The target is ribosomal protein S6 from Saccharomycetales. Its site is a sheet of strands bearing nonpolar and aromatic side chains, bordered by loops and charged residues.

Target sequence: MLYEIVGIARAVGKETATKETIEVLKTIGKQIIDNRGVVRDIKSWGIRPLPKIMKKHGDSYLYGSFFYLKFDASPGVQSEISRILRVDRRMIRSTVVKLGGESLKNTM

Starting binder, a 94-residue minibinder: GISKKDYKKARKEIKKAFEKEAKEKDKEKAKKEFTKKAEKVFKKYLSDEAWNNAKDAIERLFDMIYEGKSEKERKENAEKTWLYIDFYIEDYLQ

Co-folded model of the target and the binder:
């Protein structure tokens, strides 16, 4: 199944934020590949202001590092990646979108 | 925040406006039209000052669509950008 993730990692300084975003992407990318998935696209949107001060993992943030990941995987792998991102201390927020909506309509 | 019913209605209207205006090649024309339509929805619930603060952030998100130069890239970017705008709608209205 085809999925997209839009994520916002913490931005604790420009160089550190870039490194942490890459590390998060490597972590979930490895999880996908090790479980017979395919990474199709990765993009970084850079550091951008958040709509409000957000608290996560005991800290407050005004900025986040925005990234995108497109991949093929089983629902089980996607669910595990969502869990990894939810508990990762470097993550402020993530949203998973299932692109199979049009494909799901065709299979129905 | 606003009622769950009002939130769903506002979100639907903003999504409709986004989908329509994000098809435009001209970034400044598209952003202006999207912002105009979004303003009508947001100002039902936000003060003028709150909207002025939100407007800048929403316009910066809209600009993400046009960081891609091809039509294919802009279409893909629009789908991603909506997810971030949706996040902002939730935070500003709830």
């Amino acid at each position: 199944m085809l999925y997209e993730i839009v994520g916002i990692a913490r931005a604790v300084g420009k160089e550190t934020a870039t490194k942490e975003t890459i590390e998060v992407l490597k972590t979930i990318g490895k999880q996908i590949i090790d479980n017979r998935g395919v990474v199709r696209d990765i993009k970084s949107w850079g550091i951008r202001p958040l709509p409000k001060i957000m608290k996560k993992h005991g800290d407050s943030y005004l900025y986040g590092s925005f990234f995108y990941l497109k991949f093929d995987a089983s629902p089980g792998v996607q669910s595990e990646i969502s869990r990894i991102l939810r508990v990762d201390r470097r993550m402020i927020r993530s949203t998973v979108v299932k692109l199979g909506g049009e494909s799901l309509k065709n299979t129905m | 925040g606003i009622s769950k019913k009002d939130y769903k209605k506002a979100r639907k209207e903003i999504k409709k406006a986004f989908e329509k205006e994000a098809k435009e090649k001209d970034k400044e024309k598209a952003k202006k039209e999207f912002t105009k339509k979004a303003e009508k929805v947001f100002k039902k619930y936000l003060s003028d000052e709150a909207w002025n603060n939100a407007k800048d952030a929403i316009e910066r998100l809209f600009d993400m669509i046009y960081e891609g130069k091809s039509e294919k890239e802009r279409k893909e970017n629009a789908e991603k950008t909506w997810l971030y705008i949706d996040f902002y709608i939730e935070d500003y209205l709830q």

The binder meets the site with helices 3 and 4. Helix 3 lies against target W45 and R48, while helix 4 crosses target V6, I8 and F66 toward P51 and R93. All structures and outcomes here are computed by comparing predicted interfaces, and none is measured. Each round makes one or more swaps in the binder and is compared with the parent sequence, the best design up to that point.

Round 1. Is F18L good or bad for binding?

Prediction: Neither good nor bad. This helix 1 position makes no lasting contact with the target as phenylalanine or leucine, so exchanging nonpolar side chains appears to matter little. The parent sequence stays.

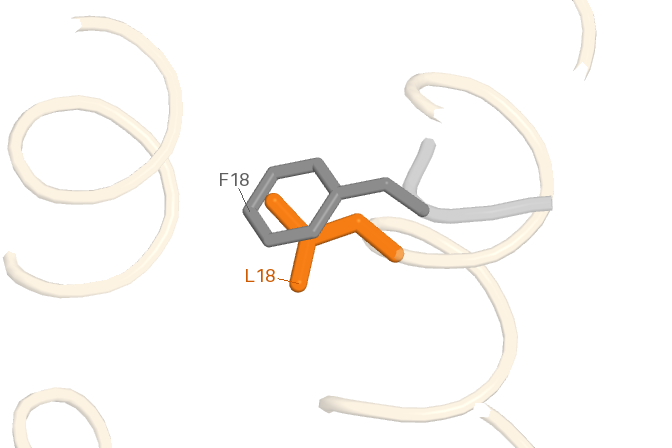
F18L, with no target residue near enough to draw; close-ups show the old side chain in gray, the new in orange and target residues in blue. In every panel, a dashed line is a polar contact in that particular model; only those that persist from model to model count as bonds in the text.

Round 2. Would E67D make the binder better?

Prediction: Probably not; it looks unchanged. On helix 3, E67 rests against target W45 and forms a salt bridge with target R48. The shorter aspartate keeps the negative charge but loses the bridge and only grazes W45, suggesting that the bridge is dispensable in this design. E67 stays.

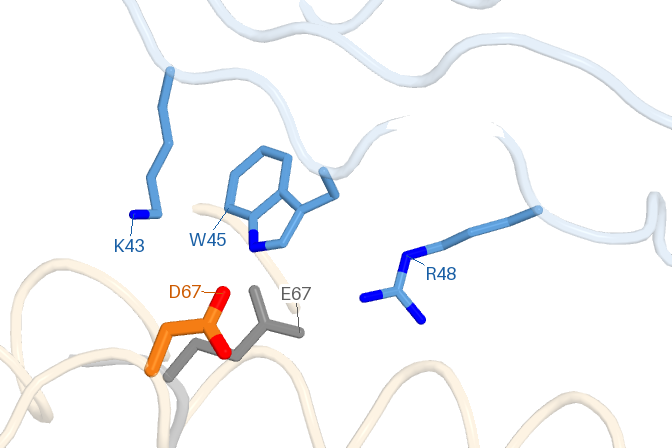
E67D beside target K43, W45 and R48.

Round 3. Does Y92N render the binder less effective at binding the target?

Prediction: Yes, less effective. Y92, near the end of helix 4, lies against target P51. With the small, polar asparagine, the binder has no reliable placement. Losing a bulky ring may hurt the interface or the helix itself. Y92 stays.

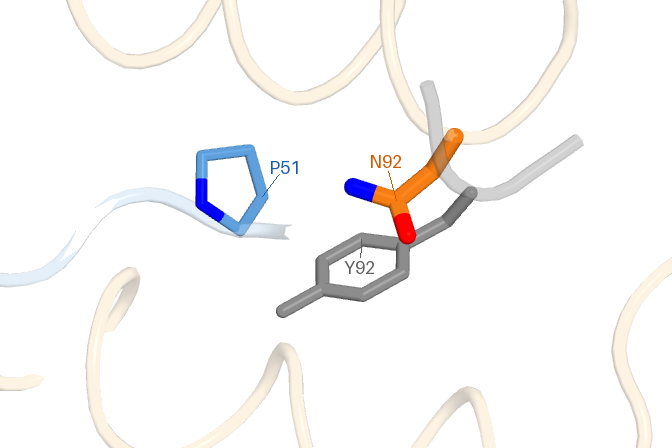
Y92N beside target P51.

Round 4. Should L83M be avoided?

Prediction: Not necessarily; it's neutral. On helix 4, L83 covers target V6 and V97. Methionine keeps both and also reaches target E4, while binder F87 picks up target S94. Either nonpolar side chain seems to suit the two valines, and the parent sequence keeps leucine.

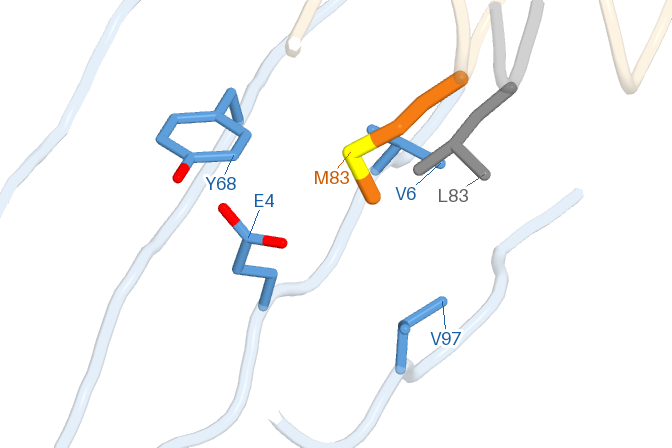
L83M among target E4, V6, Y68 and V97.

Round 5. What does Y92F do to the interaction with the target?

Prediction: Nothing notable; the interaction holds. Phenylalanine only brushes target P51, and binder D91 loses its contact with that proline. Taken with round 3, this suggests that the ring matters more than the hydroxyl or close contact with P51. Y92 stays.

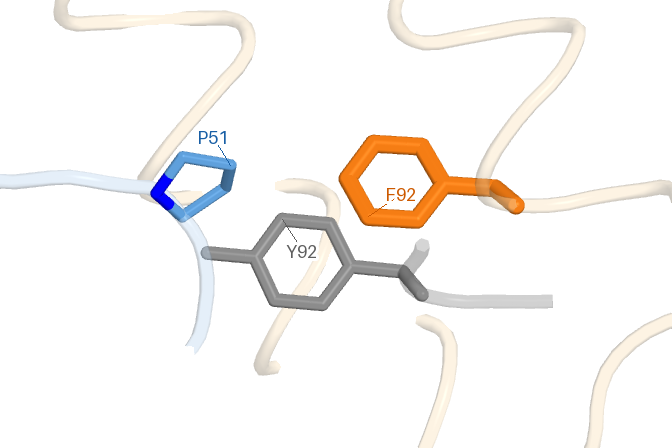
Y92F next to target P51.

Round 6. Is F87L good or bad for binding?

Prediction: Good. On helix 4, F87 touches target I8, P51, M54 and R93. Leucine lies against R93 and T95 instead, and binder L83 gains target E4 and Y68. A smaller side chain that is still nonpolar may let the helix settle better onto the sheet. F87L enters the parent sequence.

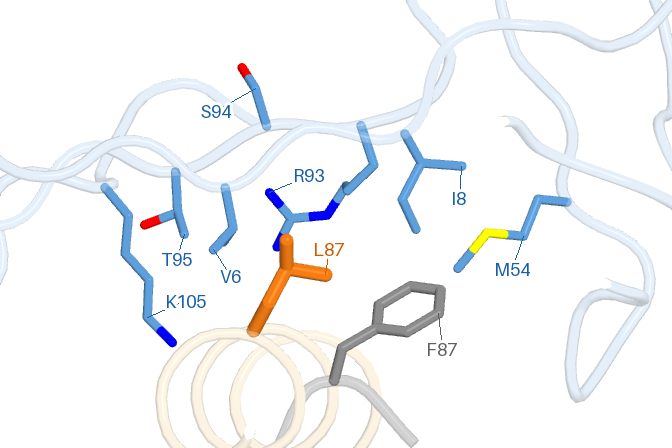
F87L among target V6, I8, M54, R93, S94, T95 and K105.

Round 7. Would R11Y, M64V and D91N together make the binder better?

Prediction: Probably not; it looks far worse. In the parent sequence, R11 on helix 1 has no lasting target contact, M64 on helix 3 lies against target W45 and R48, and D91 on helix 4 pairs with target R93. The variant has no dependable placement. Valine's shorter reach and asparagine's lack of charge are plausible causes, but their effects cannot be separated. All three swaps are dropped.

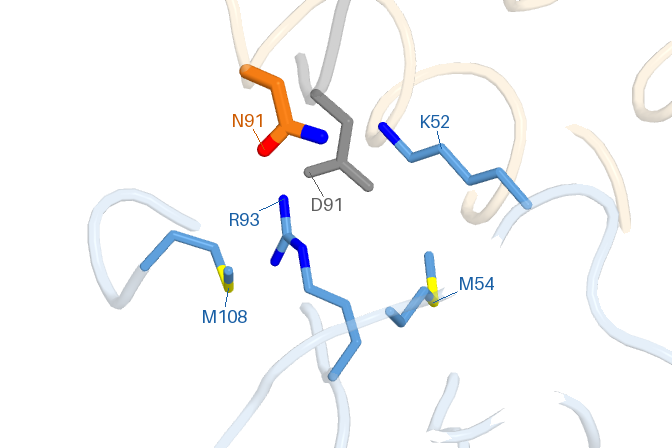
D91N near target K52, M54, R93 and M108, with the variant laid onto the earlier design's pose.

Round 8. Do N53Y, A54M and E79K together render the binder less effective?

Prediction: No, more effective. Positions 53 and 54 lie on helix 3 and position 79 on helix 4, and none holds a steady target contact in the parent sequence. Afterward, only Y53 so much as grazes the target, at P51. The contacts do not explain the gain, and no single swap can claim it. All three are carried forward.

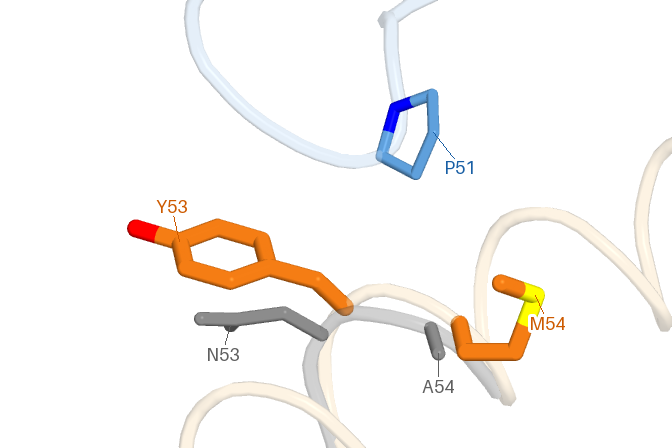
N53Y and A54M with target P51, the old binder laid onto the new pose.

Round 9. Should Y84F be avoided?

Prediction: No, it boosts binding greatly. On helix 4, Y84 sits against target V6, I8, W45 and F66 and hydrogen-bonds to the backbone of target G7 and F67. Phenylalanine gives up those bonds but keeps the nonpolar contacts.

The binder shifts: its Y53 meets target K52, R60 moves from target P49 to P51, and M64 reaches target F66, while Y88 leaves F66 and E90 loses its salt bridge with target R93. Removing the hydroxyl may free the ring to sit better in this greasy pocket. Y84F joins the parent sequence.

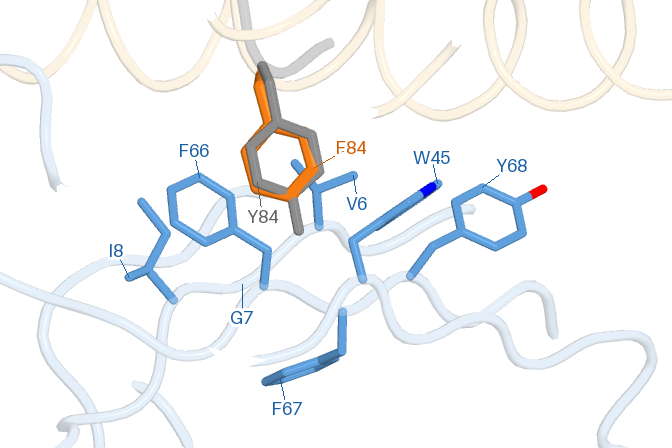
Y84F among target V6, G7, I8, W45, F66, F67 and Y68.

Round 10. What does Y7Q do to the interaction with the target?

Prediction: It loosens the interaction. Neither side chain at this helix 1 position keeps a target contact, yet the binder moves, its M64 leaving target F66 and its T81 leaving target W45. The effect seems indirect, perhaps through the binder's own fold. Y7 stays.

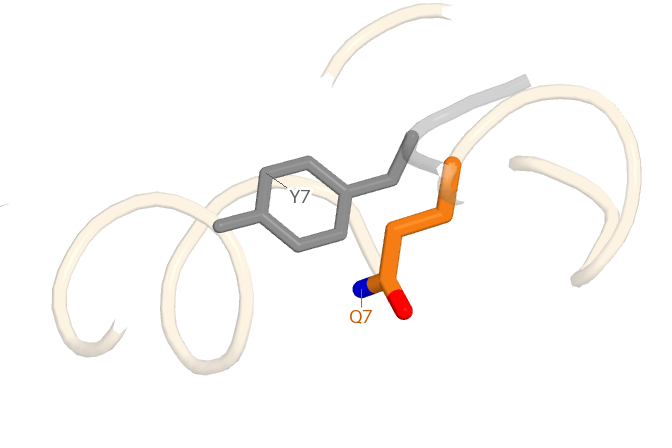
Y7Q, with the old binder laid onto the new pose and no target residue near enough to draw.

Round 11. Are F84L, D86E and Y88V together good or bad for binding?

Prediction: Bad, by a wide margin. All three lie on helix 4. L84 loses target I8, E86 loses the contact aspartate makes with target S103, and V88 keeps target P51 but loses target M54. Binder E90 also loses its hydrogen bond to target T95. Shrinking two aromatic side chains may leave gaps, though no one swap can be blamed. None is kept.

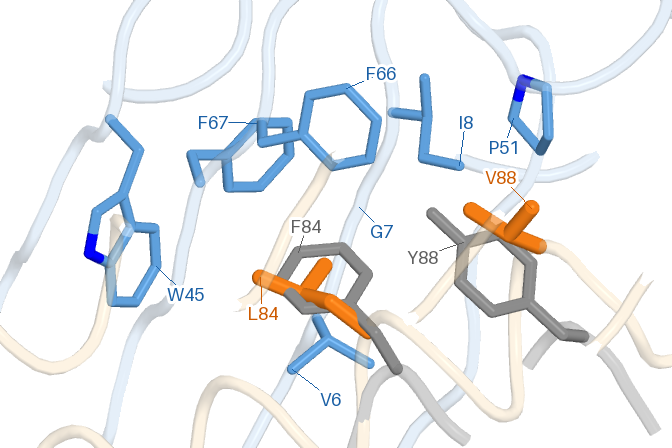
F84L and Y88V among target V6, G7, I8, W45, P51, F66 and F67.

Round 12. Would F84Q make the binder better?

Prediction: Probably not; it looks far worse. Glutamine replaces the ring nestled against target V6, I8, W45 and F66, and the binder no longer settles convincingly. A flexible, polar amide is probably a poor match for this nonpolar pocket. F84 stays.

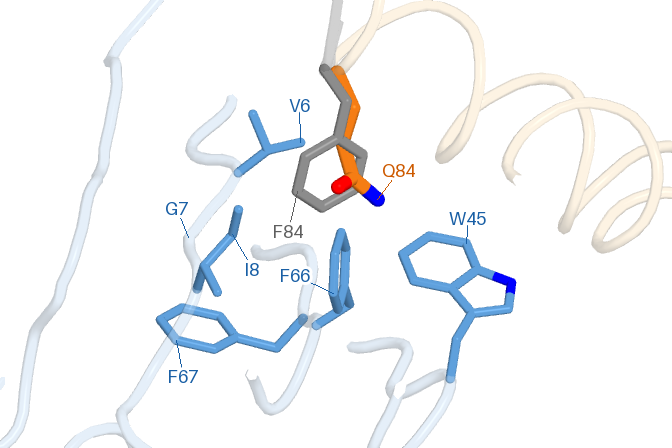
F84Q near target V6, G7, I8, W45, F66 and F67, with the variant laid onto the earlier design's pose.

Round 13. Does R11G render the binder less effective?

Prediction: Yes, less effective. In the current parent sequence, R11 reaches from helix 1 to hydrogen-bond with the backbone of target G101. Glycine only skims target L104, T107 and M108. Binder Y7, K15 and W82 gain contacts in that tail, but these apparently cannot offset the lost bond or glycine's tendency to weaken helices. R11 stays.

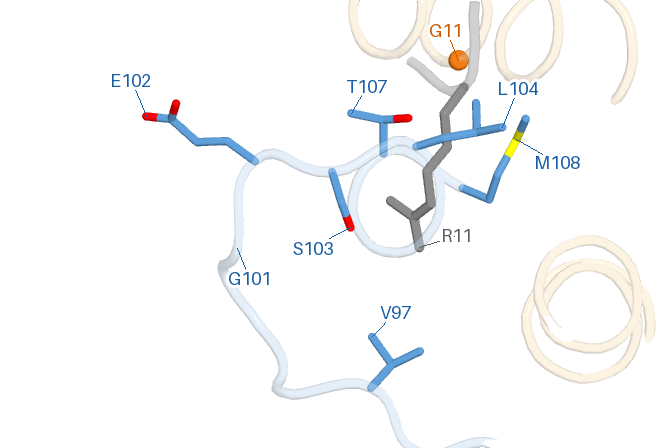
R11G near target V97, G101, E102, S103, L104, T107 and M108.

Round 14. Should the combination of F18L, F84I and D86Q be avoided?

Prediction: Yes, binding drops sharply. Position 18 remains out of contact. I84 keeps target W45 and F66 but loses V6 and I8, while Q86 trades target S103 for glancing contact with T95 and V97. The binder shifts, and its M64 leaves target W45 and F66. Since F18L alone is neutral in round 1, suspicion falls on the helix 4 pair, without singling out either. The parent sequence stays.

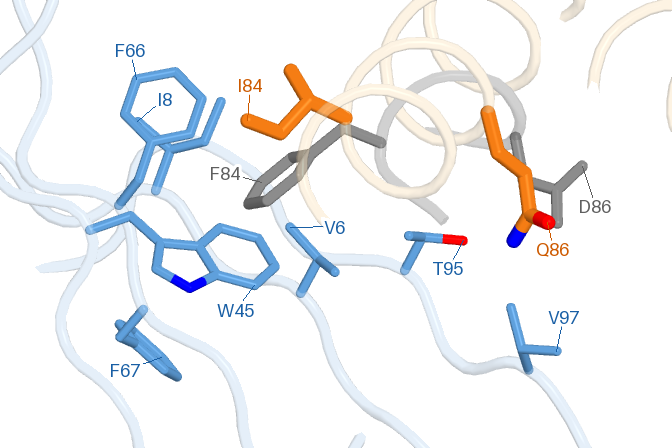
F84I and D86Q among target V6, I8, W45, F66, F67, T95 and V97.

Round 15. What do A57L, L83D and Y88I together do to the interaction?

Prediction: They loosen it greatly. In the parent sequence, A57 on helix 3 touches target P51, L83 covers target E4, V6, Y68 and V97, and Y88 lies on target P51 and M54. The variant finds no trustworthy placement. Aspartate brings negative charge to a largely nonpolar patch beside E4, a plausible cause, but crowding at 57 or the lost ring at 88 could contribute. All three are dropped.

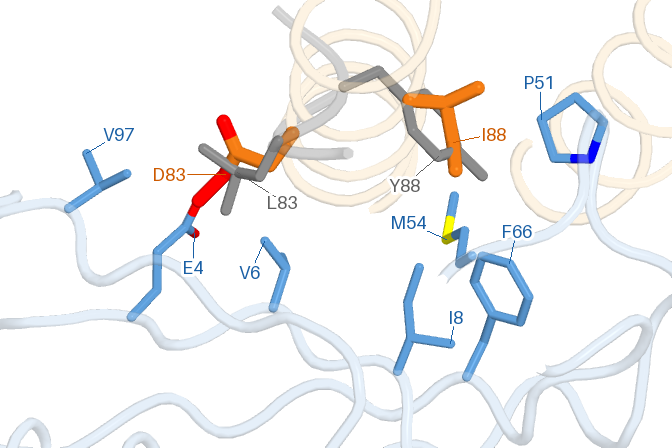
L83D and Y88I among target E4, V6, I8, P51, M54, F66 and V97.

Round 16. Is L87K good or bad for binding?

Prediction: Very bad. L87 by now touches target V6, I8, R93, S94 and T95, and lysine retains only T95. Binder M64 and T81 also lose target F66 and W45, respectively. A positive charge probably sits poorly between nonpolar side chains and the positive R93. L87 stays.

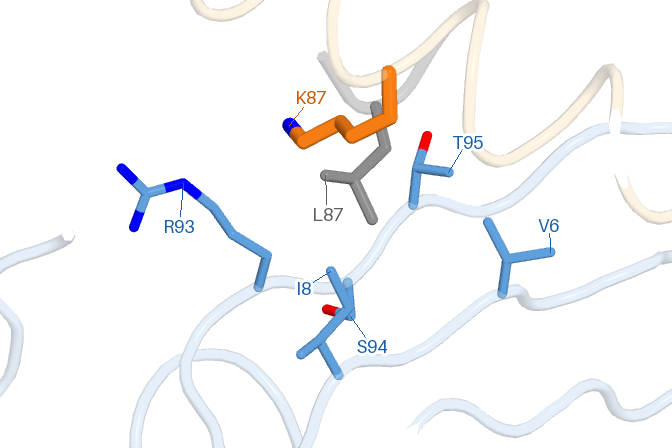
L87K among target V6, I8, R93, S94 and T95.

Round 17. Would E67R, E90Q and D91S together make the binder better?

Prediction: Probably not; it looks far worse. R67 loses the salt bridge to target R48. Q90 loses hydrogen bonds to target T95 and S103 and contact with K105. S91 replaces salt bridges to target K52 and R93 with hydrogen bonds, and the binder shifts. Removing three acids that face positive target residues likely costs attraction, though each swap's share is unknown. None is kept.

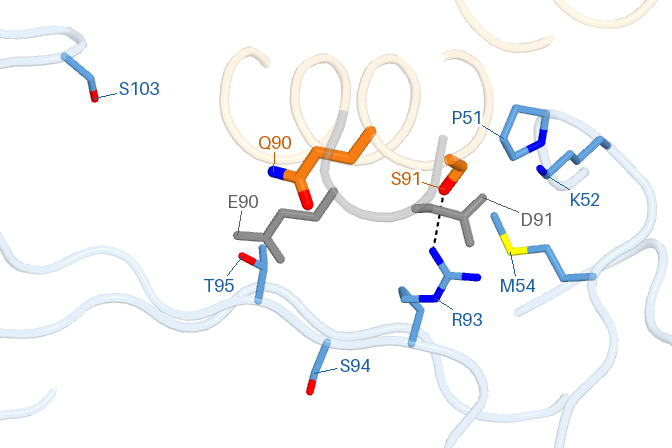
D91S and E90Q among target P51, K52, M54, R93, S94, T95 and S103.

Round 18. Does E67K render the binder less effective?

Prediction: Yes, much less effective. Lysine gives up the salt bridge with target R48, instead touching target W45 and hydrogen-bonding to the backbone of target S44. The binder shifts, and although its D63 now pairs with R48, its Y53 and A57 leave target P51. Because E67D loses the bridge harmlessly in round 2, the likelier problem is positive charge near R48. E67 stays.

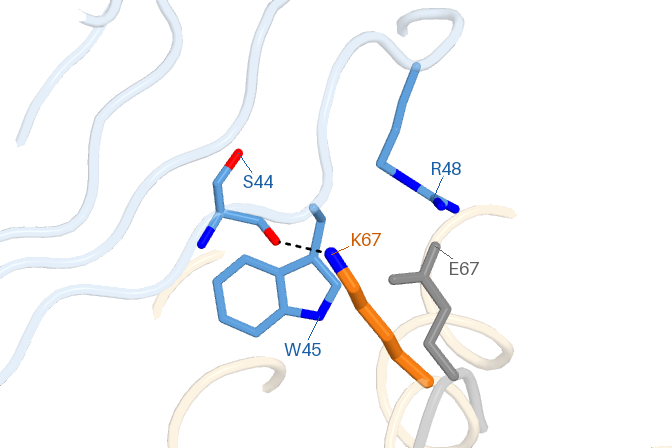
E67K beside target S44, W45 and R48.

The best design overall comes from round 9 and carries N53Y, A54M, E79K, Y84F and F87L. It is predicted to bind far better than the starting binder, with a confidently modelled interface.

Final binder: GISKKDYKKARKEIKKAFEKEAKEKDKEKAKKEFTKKAEKVFKKYLSDEAWNYMKDAIERLFDMIYEGKSEKERKENAKKTWLFIDLYIEDYLQ

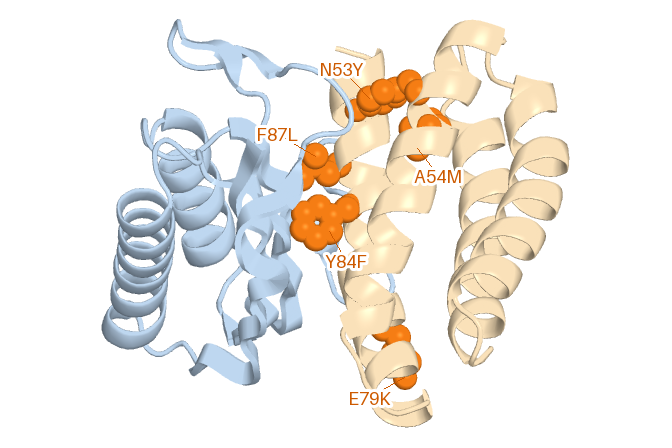
The whole final complex, with the target in pale blue, the binder in pale orange and side chains that differ from the start as orange spheres.

For this target, the predictions favor a nonpolar center on binder helix 4: phenylalanine at 84 against target V6, I8, W45 and F66, leucine at 87 beside target I8 and R93, and leucine or methionine at 83 over target V6 and V97. Around it, the best design places M64 on target W45 and F66, and Y53, A57, R60 and Y88 around target P51, although these are not tested singly.

At the rim, the predictions favor an acid at binder 67 near target R48 and, on evidence from combined swaps, acids at 90 and 91 facing target K105, K52 and R93. They also favor keeping binder Y7, R11 and an aromatic ring at 92. The clearest things to avoid are glutamine at 84, lysine at 87 and positive charge at 67.